Client: The target is elongation factor 1-beta from Thermoplasma.

Target sequence: MADVLVSFKLLPSDSDVDTSVMESEVKEKLNGVCKINNIEEKDIGFGLKYIHLEVIVEDKEGEVDRIEKVLSMVKGVGEINTENVSLI

Starting minibinder: SPAARSPAIRRALERQRRGPPPNRVLRAARRGSPFERAIAPALRESIPRFGNIHDEAVVEQIYRLLRKKFERALQ

Computed backbone of the complex, before any changes:
């Protein structure tokens, strides 16, 4: 079974959420859940940022949904957008 | 193709929107107060930088975040 690289874009839930703190919280929550390939802050203008997150998971039914659910539990994470899924 | 058999890729395709949705958030901002009309250009700039212009939940979240930033700039 091949692995997949899944890219997420995570918007903060409120304008006063510190995205660097949000990034740290995401790293902690995903520890032991999946491998993080990359995580970084991205600027979308006017003082707004989002988190770009790439994870590697097994390509099996429900894995992306599982990761999205875990991410939704992180304090400060608002909208979660799954950008790309690539076989690796 | 391996992609066609991938559960993760099938899920991603199933969640794609078909065609562009009506962008009601942008239209509502244009009809708003002078303050809200000032937000519309910022929204038009921030959405493409995020990259998913068809997801109304995303667009609405970006709008709410921008609105809060602009409100706090007035205080």
């Amino acid at each position: 079974m091949a692995d997949v690289l899944v890219s997420f874009k995570l918007l903060p839930s409120d304008s006063d959420v510190d995205t660097s703190v949000m990034e740290s919280e995401v790293k902690e929550k995903l520890n032991g859940v999946c491998k993080i390939n990359n995580i970084e802050e991205k600027d979308i203008g006017f003082g707004l940022k989002y988190i770009h997150l790439e994870v590697i998971v097994e390509d099996k039914e429900g894995e992306v949904d599982r990761i999205e659910k875990v991410l939704s539990m992180v304090k400060g994470v608002g909208e979660i957008n799954t950008e790309n899924v690539s076989l690796i | 193709s391996p992609a066609a058999r991938s559960p993760a890729i099938r899920r991603a395709l199933e969640r794609q929107r078909r065609g562009p949705p009506p962008n009601r958030v942008l239209r509502a901002a244009r009809r708003g107060s002078p303050f809200e009309r000032a937000i519309a250009p910022a929204l038009r700039e921030s959405i493409p930088r995020f990259g998913n212009i068809h997801d109304e939940a995303v667009v609405e979240q970006i709008y709410r975040l921008l609105r809060k930033k602009f409100e706090r700039a007035l205080q």

Consultant: Every structure and binding outcome here is a computed prediction, not a measurement.

Client: Round one is R49Q/L65M/K69G. The binder's R49 rests on target I44, L65 on target P12, D14, S15 and L48, and K69 on S15 and L48. True or false: this changes binding very little.

Consultant: False; predicted binding deteriorates sharply, with no reliable placement on the target. Glycine removes a contacting side chain and tends to loosen helices, but any of these mutations could be responsible.

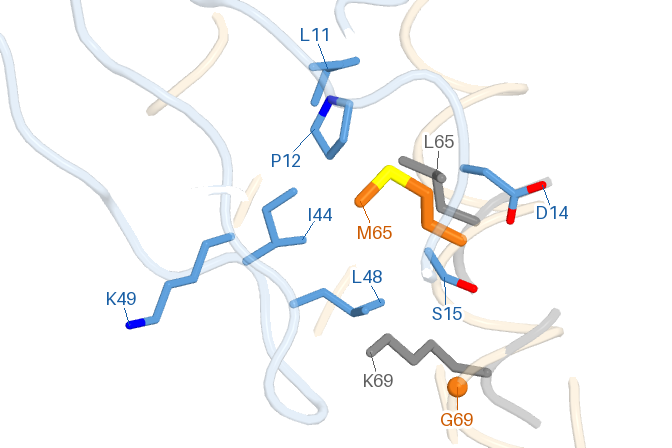
L65M and K69G near target P12, D14, S15 and L48, with old side chains gray, new ones orange and target residues blue. Dashes in these pictures mark polar contacts in a single prediction; a bond that most other predictions lack is treated as absent in the text.

Client: Does R15K/E45L/F70I do anything to binding? R15 grazes target D65 and E68, while E45 and F70 lie against target F46.

Consultant: Yes, it is predicted to weaken it. The binding mode becomes uncertain, so I can only suggest that the shape of the surface around target F46 matters as well as its greasiness.

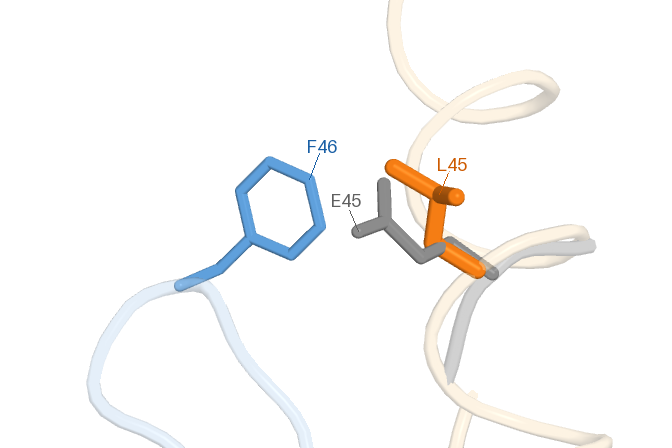
E45L beside target F46.

Client: Is R10K/G51Y/V58Q likely to strengthen binding? The old contacts are faint: R10 with target E61, G51 with target K9, and V58 with target L11, E79 and N81.

Consultant: No, it probably weakens it greatly, and no convincing complex emerges. Tyrosine may crowd the binder's loop, or glutamine may be too polar for its neighbors.

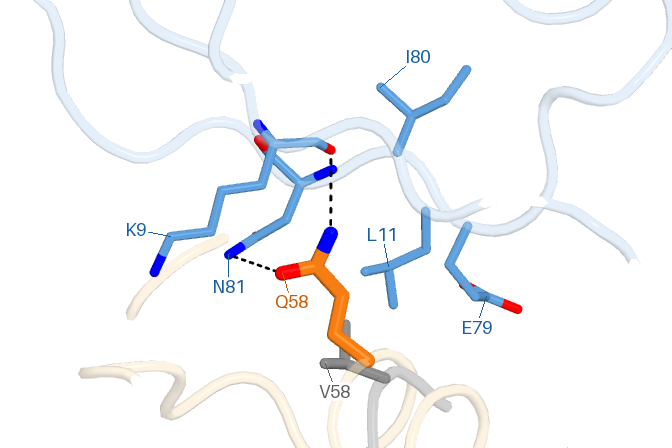
V58Q with target L11, E79 and N81.

Client: Next is A8L/R11Y/A57M. A8 touches target V4 and hydrogen-bonds through its backbone to target D59. R11 contacts target V64 and pairs with the acids D65 and E68, while A57 brushes target E79. True or false: binding hardly changes.

Consultant: False; modelled binding deteriorates, and the docking is unsettled. Tyrosine cannot form arginine's salt bridges, which is one plausible cause.

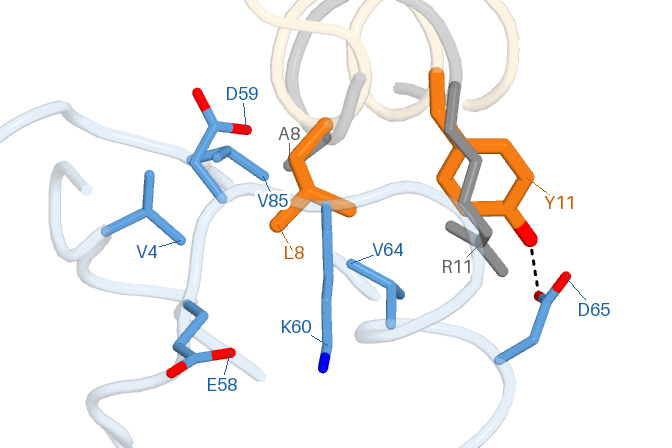
A8L and R11Y near target V4, D59, V64 and D65.

Client: Does P2A/Y63F make any difference? P2 just reaches target L87, and Y63 has no lasting contact.

Consultant: Yes, predicted binding weakens, with no dependable arrangement of the chains. Such sparse contacts don't explain the loss.

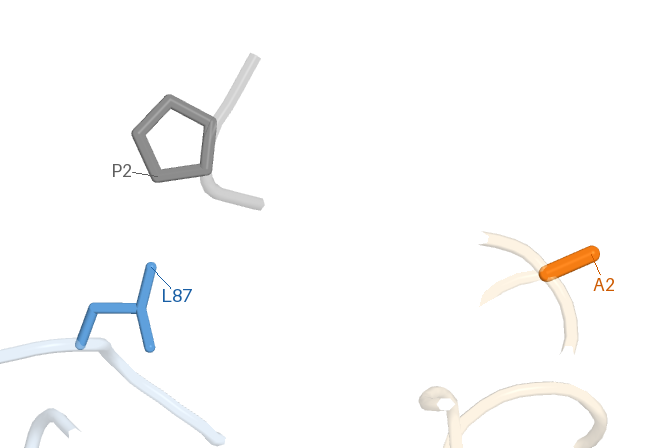
P2A near target L87, with the variant laid onto the parent's pose.

Client: Is P7H/I9L/S46D likely to help? P7 sits against target D59 and K60, I9 against target V85 and L87, and S46 hydrogen-bonds to the backbone of target I44.

Consultant: No, it probably weakens binding a great deal, leaving the binder's position unclear. Aspartate beside the target's hydrophobic I44 and F46 could be costly to bury, though it isn't tested alone.

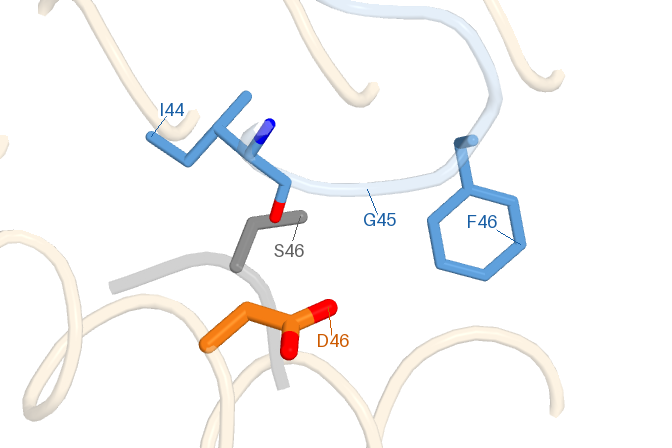
S46D beside target I44, G45 and F46.

Client: In A42L/E45Q/R49E, the original A42 and E45 both touch target F46, and R49 touches target I44. True or false: the effect is minimal.

Consultant: False; computed binding falls steeply, and no trustworthy complex forms. Leucine may crowd target F46, and the charge reversal at binder position 49 could be unwelcome near target D43.

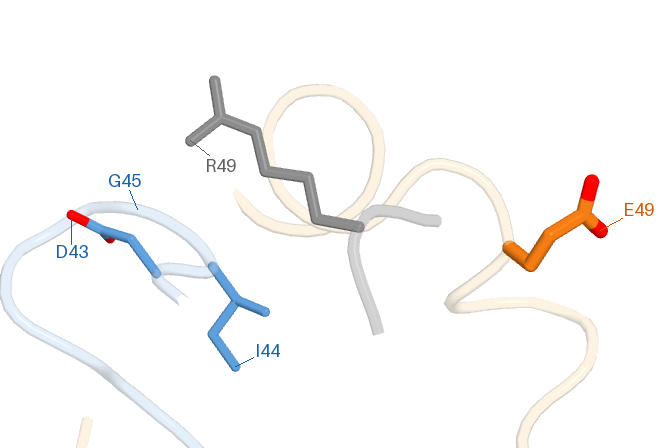
R49E near target D43 and I44, with the variant superimposed on the parent's pose.

Client: Does S6Y/R11Y/K68Y affect binding? S6 hydrogen-bonds to target D59, R11 pairs with target D65 and E68, and K68 pairs with target D14 and touches S15.

Consultant: Yes, it is expected to weaken it, and the model finds no clear fit. Removing positive charges opposite the target's acids is a likely contributor. Both variants with R11Y fare poorly, though each has other mutations.

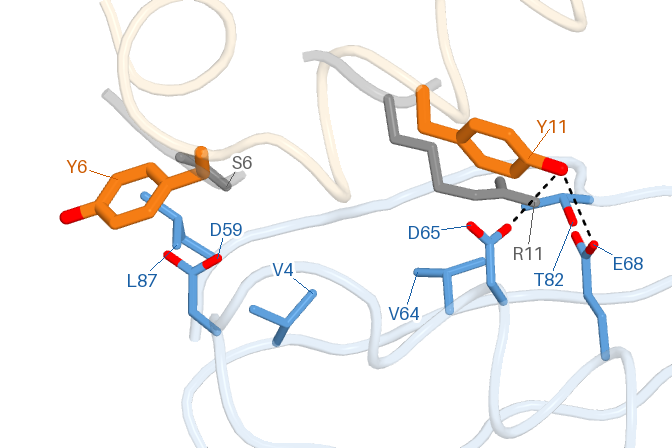
R11Y and S6Y near target D59, D65 and E68.

Client: Is A57R/L66W/R72S likely to strengthen binding? A57 skims target E79, L66 lies on target F46 and L48, and R72 bonds with target S15 and D16.

Consultant: No, it probably weakens it, and the placement is doubtful. Tryptophan may overfill leucine's space, while serine gives up the charge that pairs with target D16.

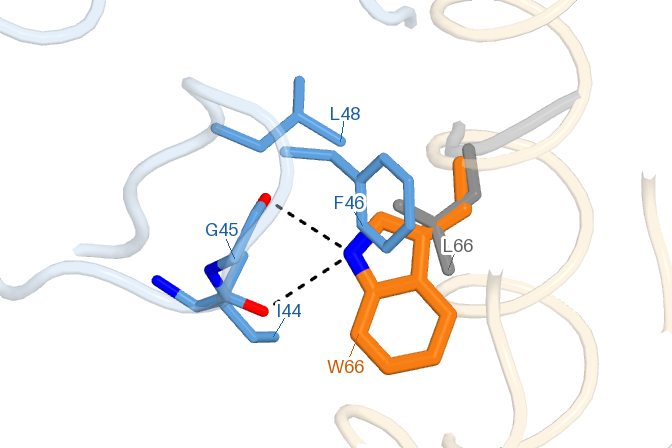
L66W beside target F46 and L48.

Client: Now S46Q/K68M/R72K. S46 bonds to the backbone of target I44, K68 contacts target D14 and S15, and R72 contacts target S15 and D16. True or false: little changes.

Consultant: False; predicted binding deteriorates, so the starting design remains the parent. Q46 keeps the backbone bond and leans on target I44. M68 touches target D14 without a salt bridge, while K72 pairs with both D14 and D16. The binder also shifts, gaining an R5 salt bridge to target D59 but losing A8's contact with target V4. That rearrangement may cost more than it returns.

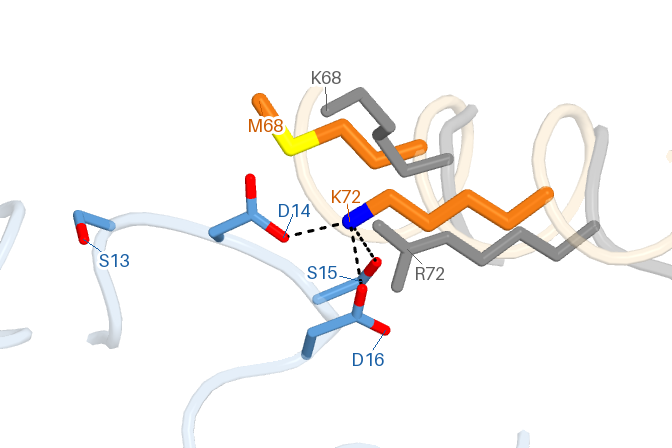
R72K and K68M near target D14, S15 and D16.

Client: Does A12I/S46A/E60L do anything? A12 only grazes target V85, S46 has its bond to target I44, and E60 makes no consistent contact.

Consultant: Yes, it strengthens predicted binding, and this becomes the parent. I12 settles against T82 and V85 on a target strand, plausibly filling space that alanine leaves empty. A46 gives up the hydrogen bond and lightly touches target I44 and F46, while L60 makes no regular contact. The binder's N52 gains a backbone bond to target N81, although R11 loses its salt bridge to target E68. The added hydrophobic contact is an appealing explanation, but the three mutations share the credit.

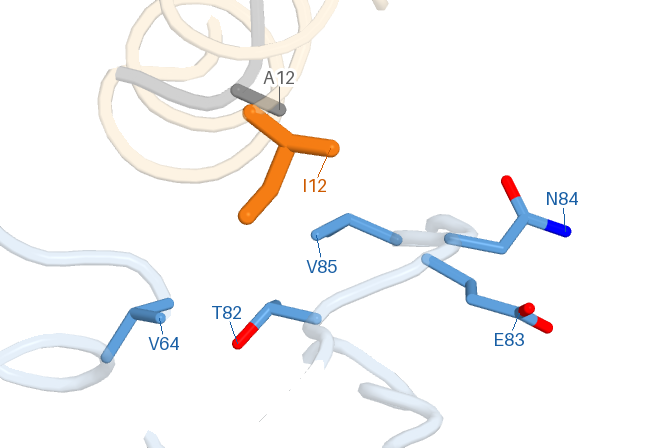
A12I beside target T82 and V85.

Client: Is R15Y/L66N likely to improve on that? In this parent, R15 forms salt bridges with target D65 and E68, and L66 rests on target F46 and L48.

Consultant: No, it probably weakens binding severely, with no credible docking. Both mutations appear to break a chemical match: one removes a charge facing acids, and the other puts a polar amide against a hydrophobic patch.

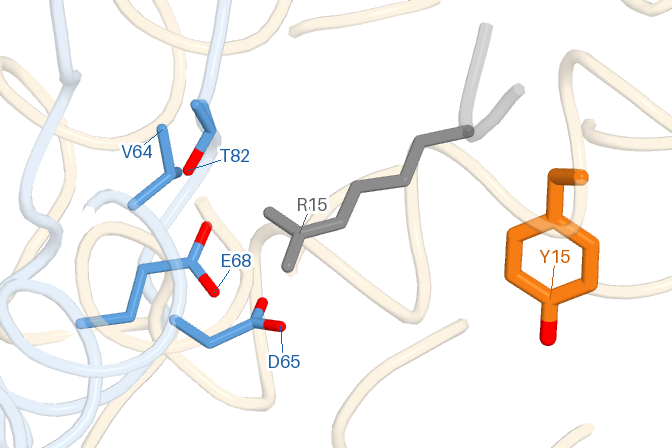
R15Y near target D65 and E68, with the variant overlaid on the parent's pose.

Client: Take A8F/V58K/L65F. A8 contacts target V4 and D59, V58 touches target N81, and L65 nestles among target P12, D14, S15 and L48. True or false: binding stays much the same.

Consultant: False; modelled binding deteriorates badly, and the complex is unresolved. All three side chains grow, so crowding is a reasonable guess.

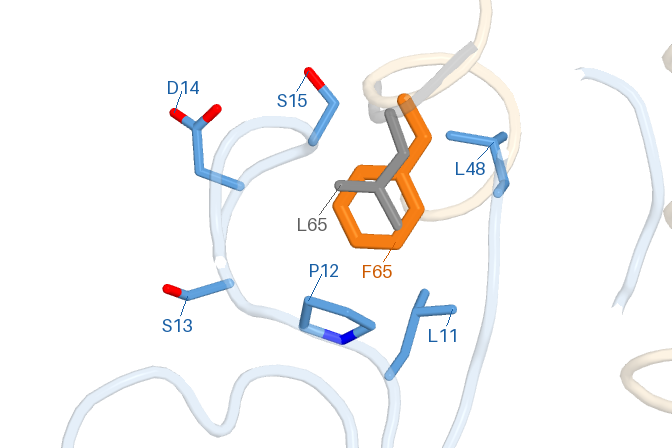
L65F among target P12, D14, S15 and L48.

Client: Does A57V/K69Q matter? A57 brushes target E79, and K69 lies along target S15 and L48.

Consultant: Yes, it weakens predicted binding. V57 still only brushes E79. Q69 keeps the contact with L48 and bonds to the backbone of target F46 and G47, but leaves S15. Elsewhere, some contacts appear, while the binder's R15 loses its salt bridge to target D65, and its N52 and Q61 lose bonds to target N81 and P12. Those losses may outweigh the gains.

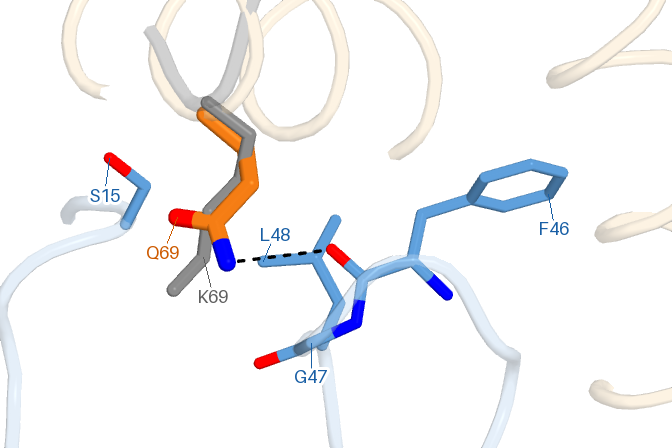
K69Q near target S15, F46, G47 and L48.

Client: Is Q16R/Y63F likely to strengthen binding? Q16 hydrogen-bonds to the backbone of target E83, and Y63 has no persistent contact.

Consultant: Yes, likely, and it becomes the parent. R16 keeps that backbone bond, and F63 still makes no steady contact. The binder's K69 and R72 gain bonds to target G47 and S15, respectively. Extra positive charge may suit this acidic target, although R16 shows no salt bridge. Y63F also appears in an earlier, weaker variant, so I wouldn't assume it helps on its own.

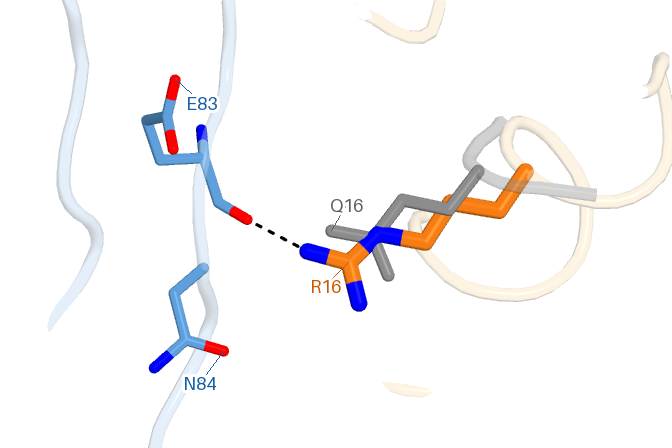
Q16R near target E83 and N84.

Client: Then P48R/R67K/R72K. Neither P48 nor R67 touches the target consistently, and R72 hydrogen-bonds to target S15. True or false: this changes binding very little.

Consultant: False; predicted binding improves, and these mutations carry forward. R48 and K67 also lack steady contacts, and K72 keeps the S15 bond. The binder's N52 now touches target E83, and K69 bonds to the backbone of target S15. Replacing proline might steady the binder's third helix, but the contacts don't settle the cause. R72K also occurs in a weaker variant, so it is no guarantee.

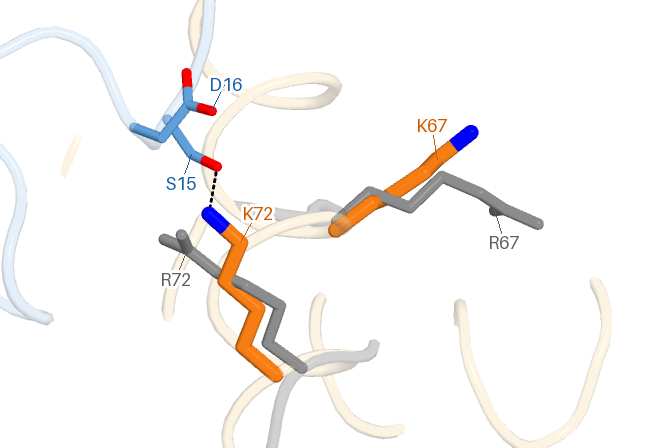
R72K and R67K, with target S15 and D16.

Client: Does P7E/F50W/K69R change anything? P7 touches target K60 and E61. F50 bonds through its backbone to target K9 and sits among K9, L11, I44, Y50 and N81. K69 bonds to the backbone of target S15 and G47 and touches L48.

Consultant: Yes, computed binding weakens drastically. E7 bonds to the backbone of target G62 but comes close to target D65, where like charges probably repel. W50 keeps its K9 bond but loses target I44 and N81, suggesting the larger ring fits less well. R69 bonds to the backbone of target F46 instead and leaves S15. The binder's A8 also loses its contacts, and R15 its salt bridge to D65.

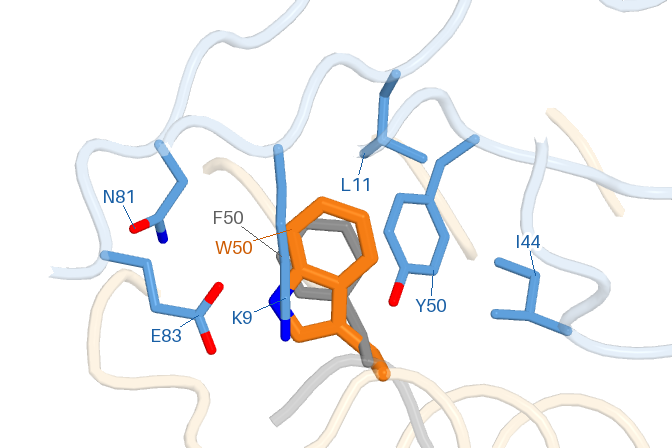
F50W among target K9, L11, I44, Y50 and N81.

Client: Is A46V/G51L/L65Q likely to strengthen binding? A46 rests on target F46, G51 lightly touches target K9, N81 and E83, and L65 contacts target P12, D14, S15 and L48.

Consultant: No, it probably weakens it substantially, and the binder has no well-defined position. Valine and leucine may crowd tight spots, while glutamine sacrifices hydrophobic contact. Methionine, phenylalanine and glutamine at binder position 65 all accompany large losses, though never as lone mutations.

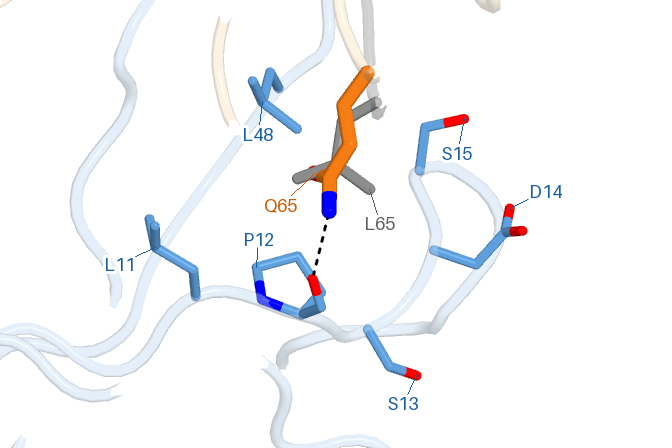
L65Q among target P12, D14, S15 and L48.

Client: Which design comes out best overall?

Consultant: The one carrying A12I/Q16R/S46A/P48R/E60L/Y63F/R67K/R72K. It is predicted to bind far better than the start, with a confidently modelled interface.

Final sequence: SPAARSPAIRRILERRRRGPPPNRVLRAARRGSPFERAIAPALREAIRRFGNIHDEAVVLQIFRLLKKKFEKALQ

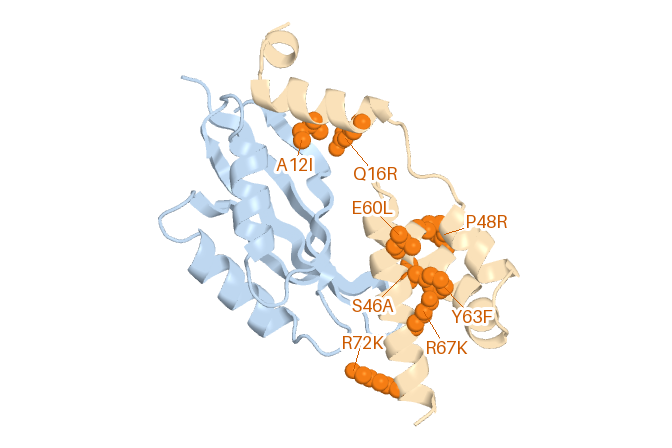
The whole final complex, with the target pale blue, the binder pale orange and side chains that differ from the start as orange spheres.

Client: So what does this target want from a binder?

Consultant: The predictions favor closely fitted hydrophobic side chains bordered by polar and positive ones. The binder's F50 and I62 cover target L11, its L65 and L66 meet target L48, and L66 joins the small A42 and A46 around target F46. On the first helix, A8 meets target V4, while I9 and I12 cover target V85.

Around these, the models favor arginines at binder positions 11 and 15 facing the target's acidic helix at D65 and E68. The binder's R16, R49, N52, Q61 and K69 hydrogen-bond to the target's backbone, with lysine at 69 faring better than the alternatives tried.

Every round combines mutations, so lessons about single positions remain inferences. Still, the predictions argue against acids at binder positions 7, 46 and 49, tyrosine in place of those first-helix arginines, extra bulk at 8, 46, 50 and 51, and replacing the leucines at 65 and 66.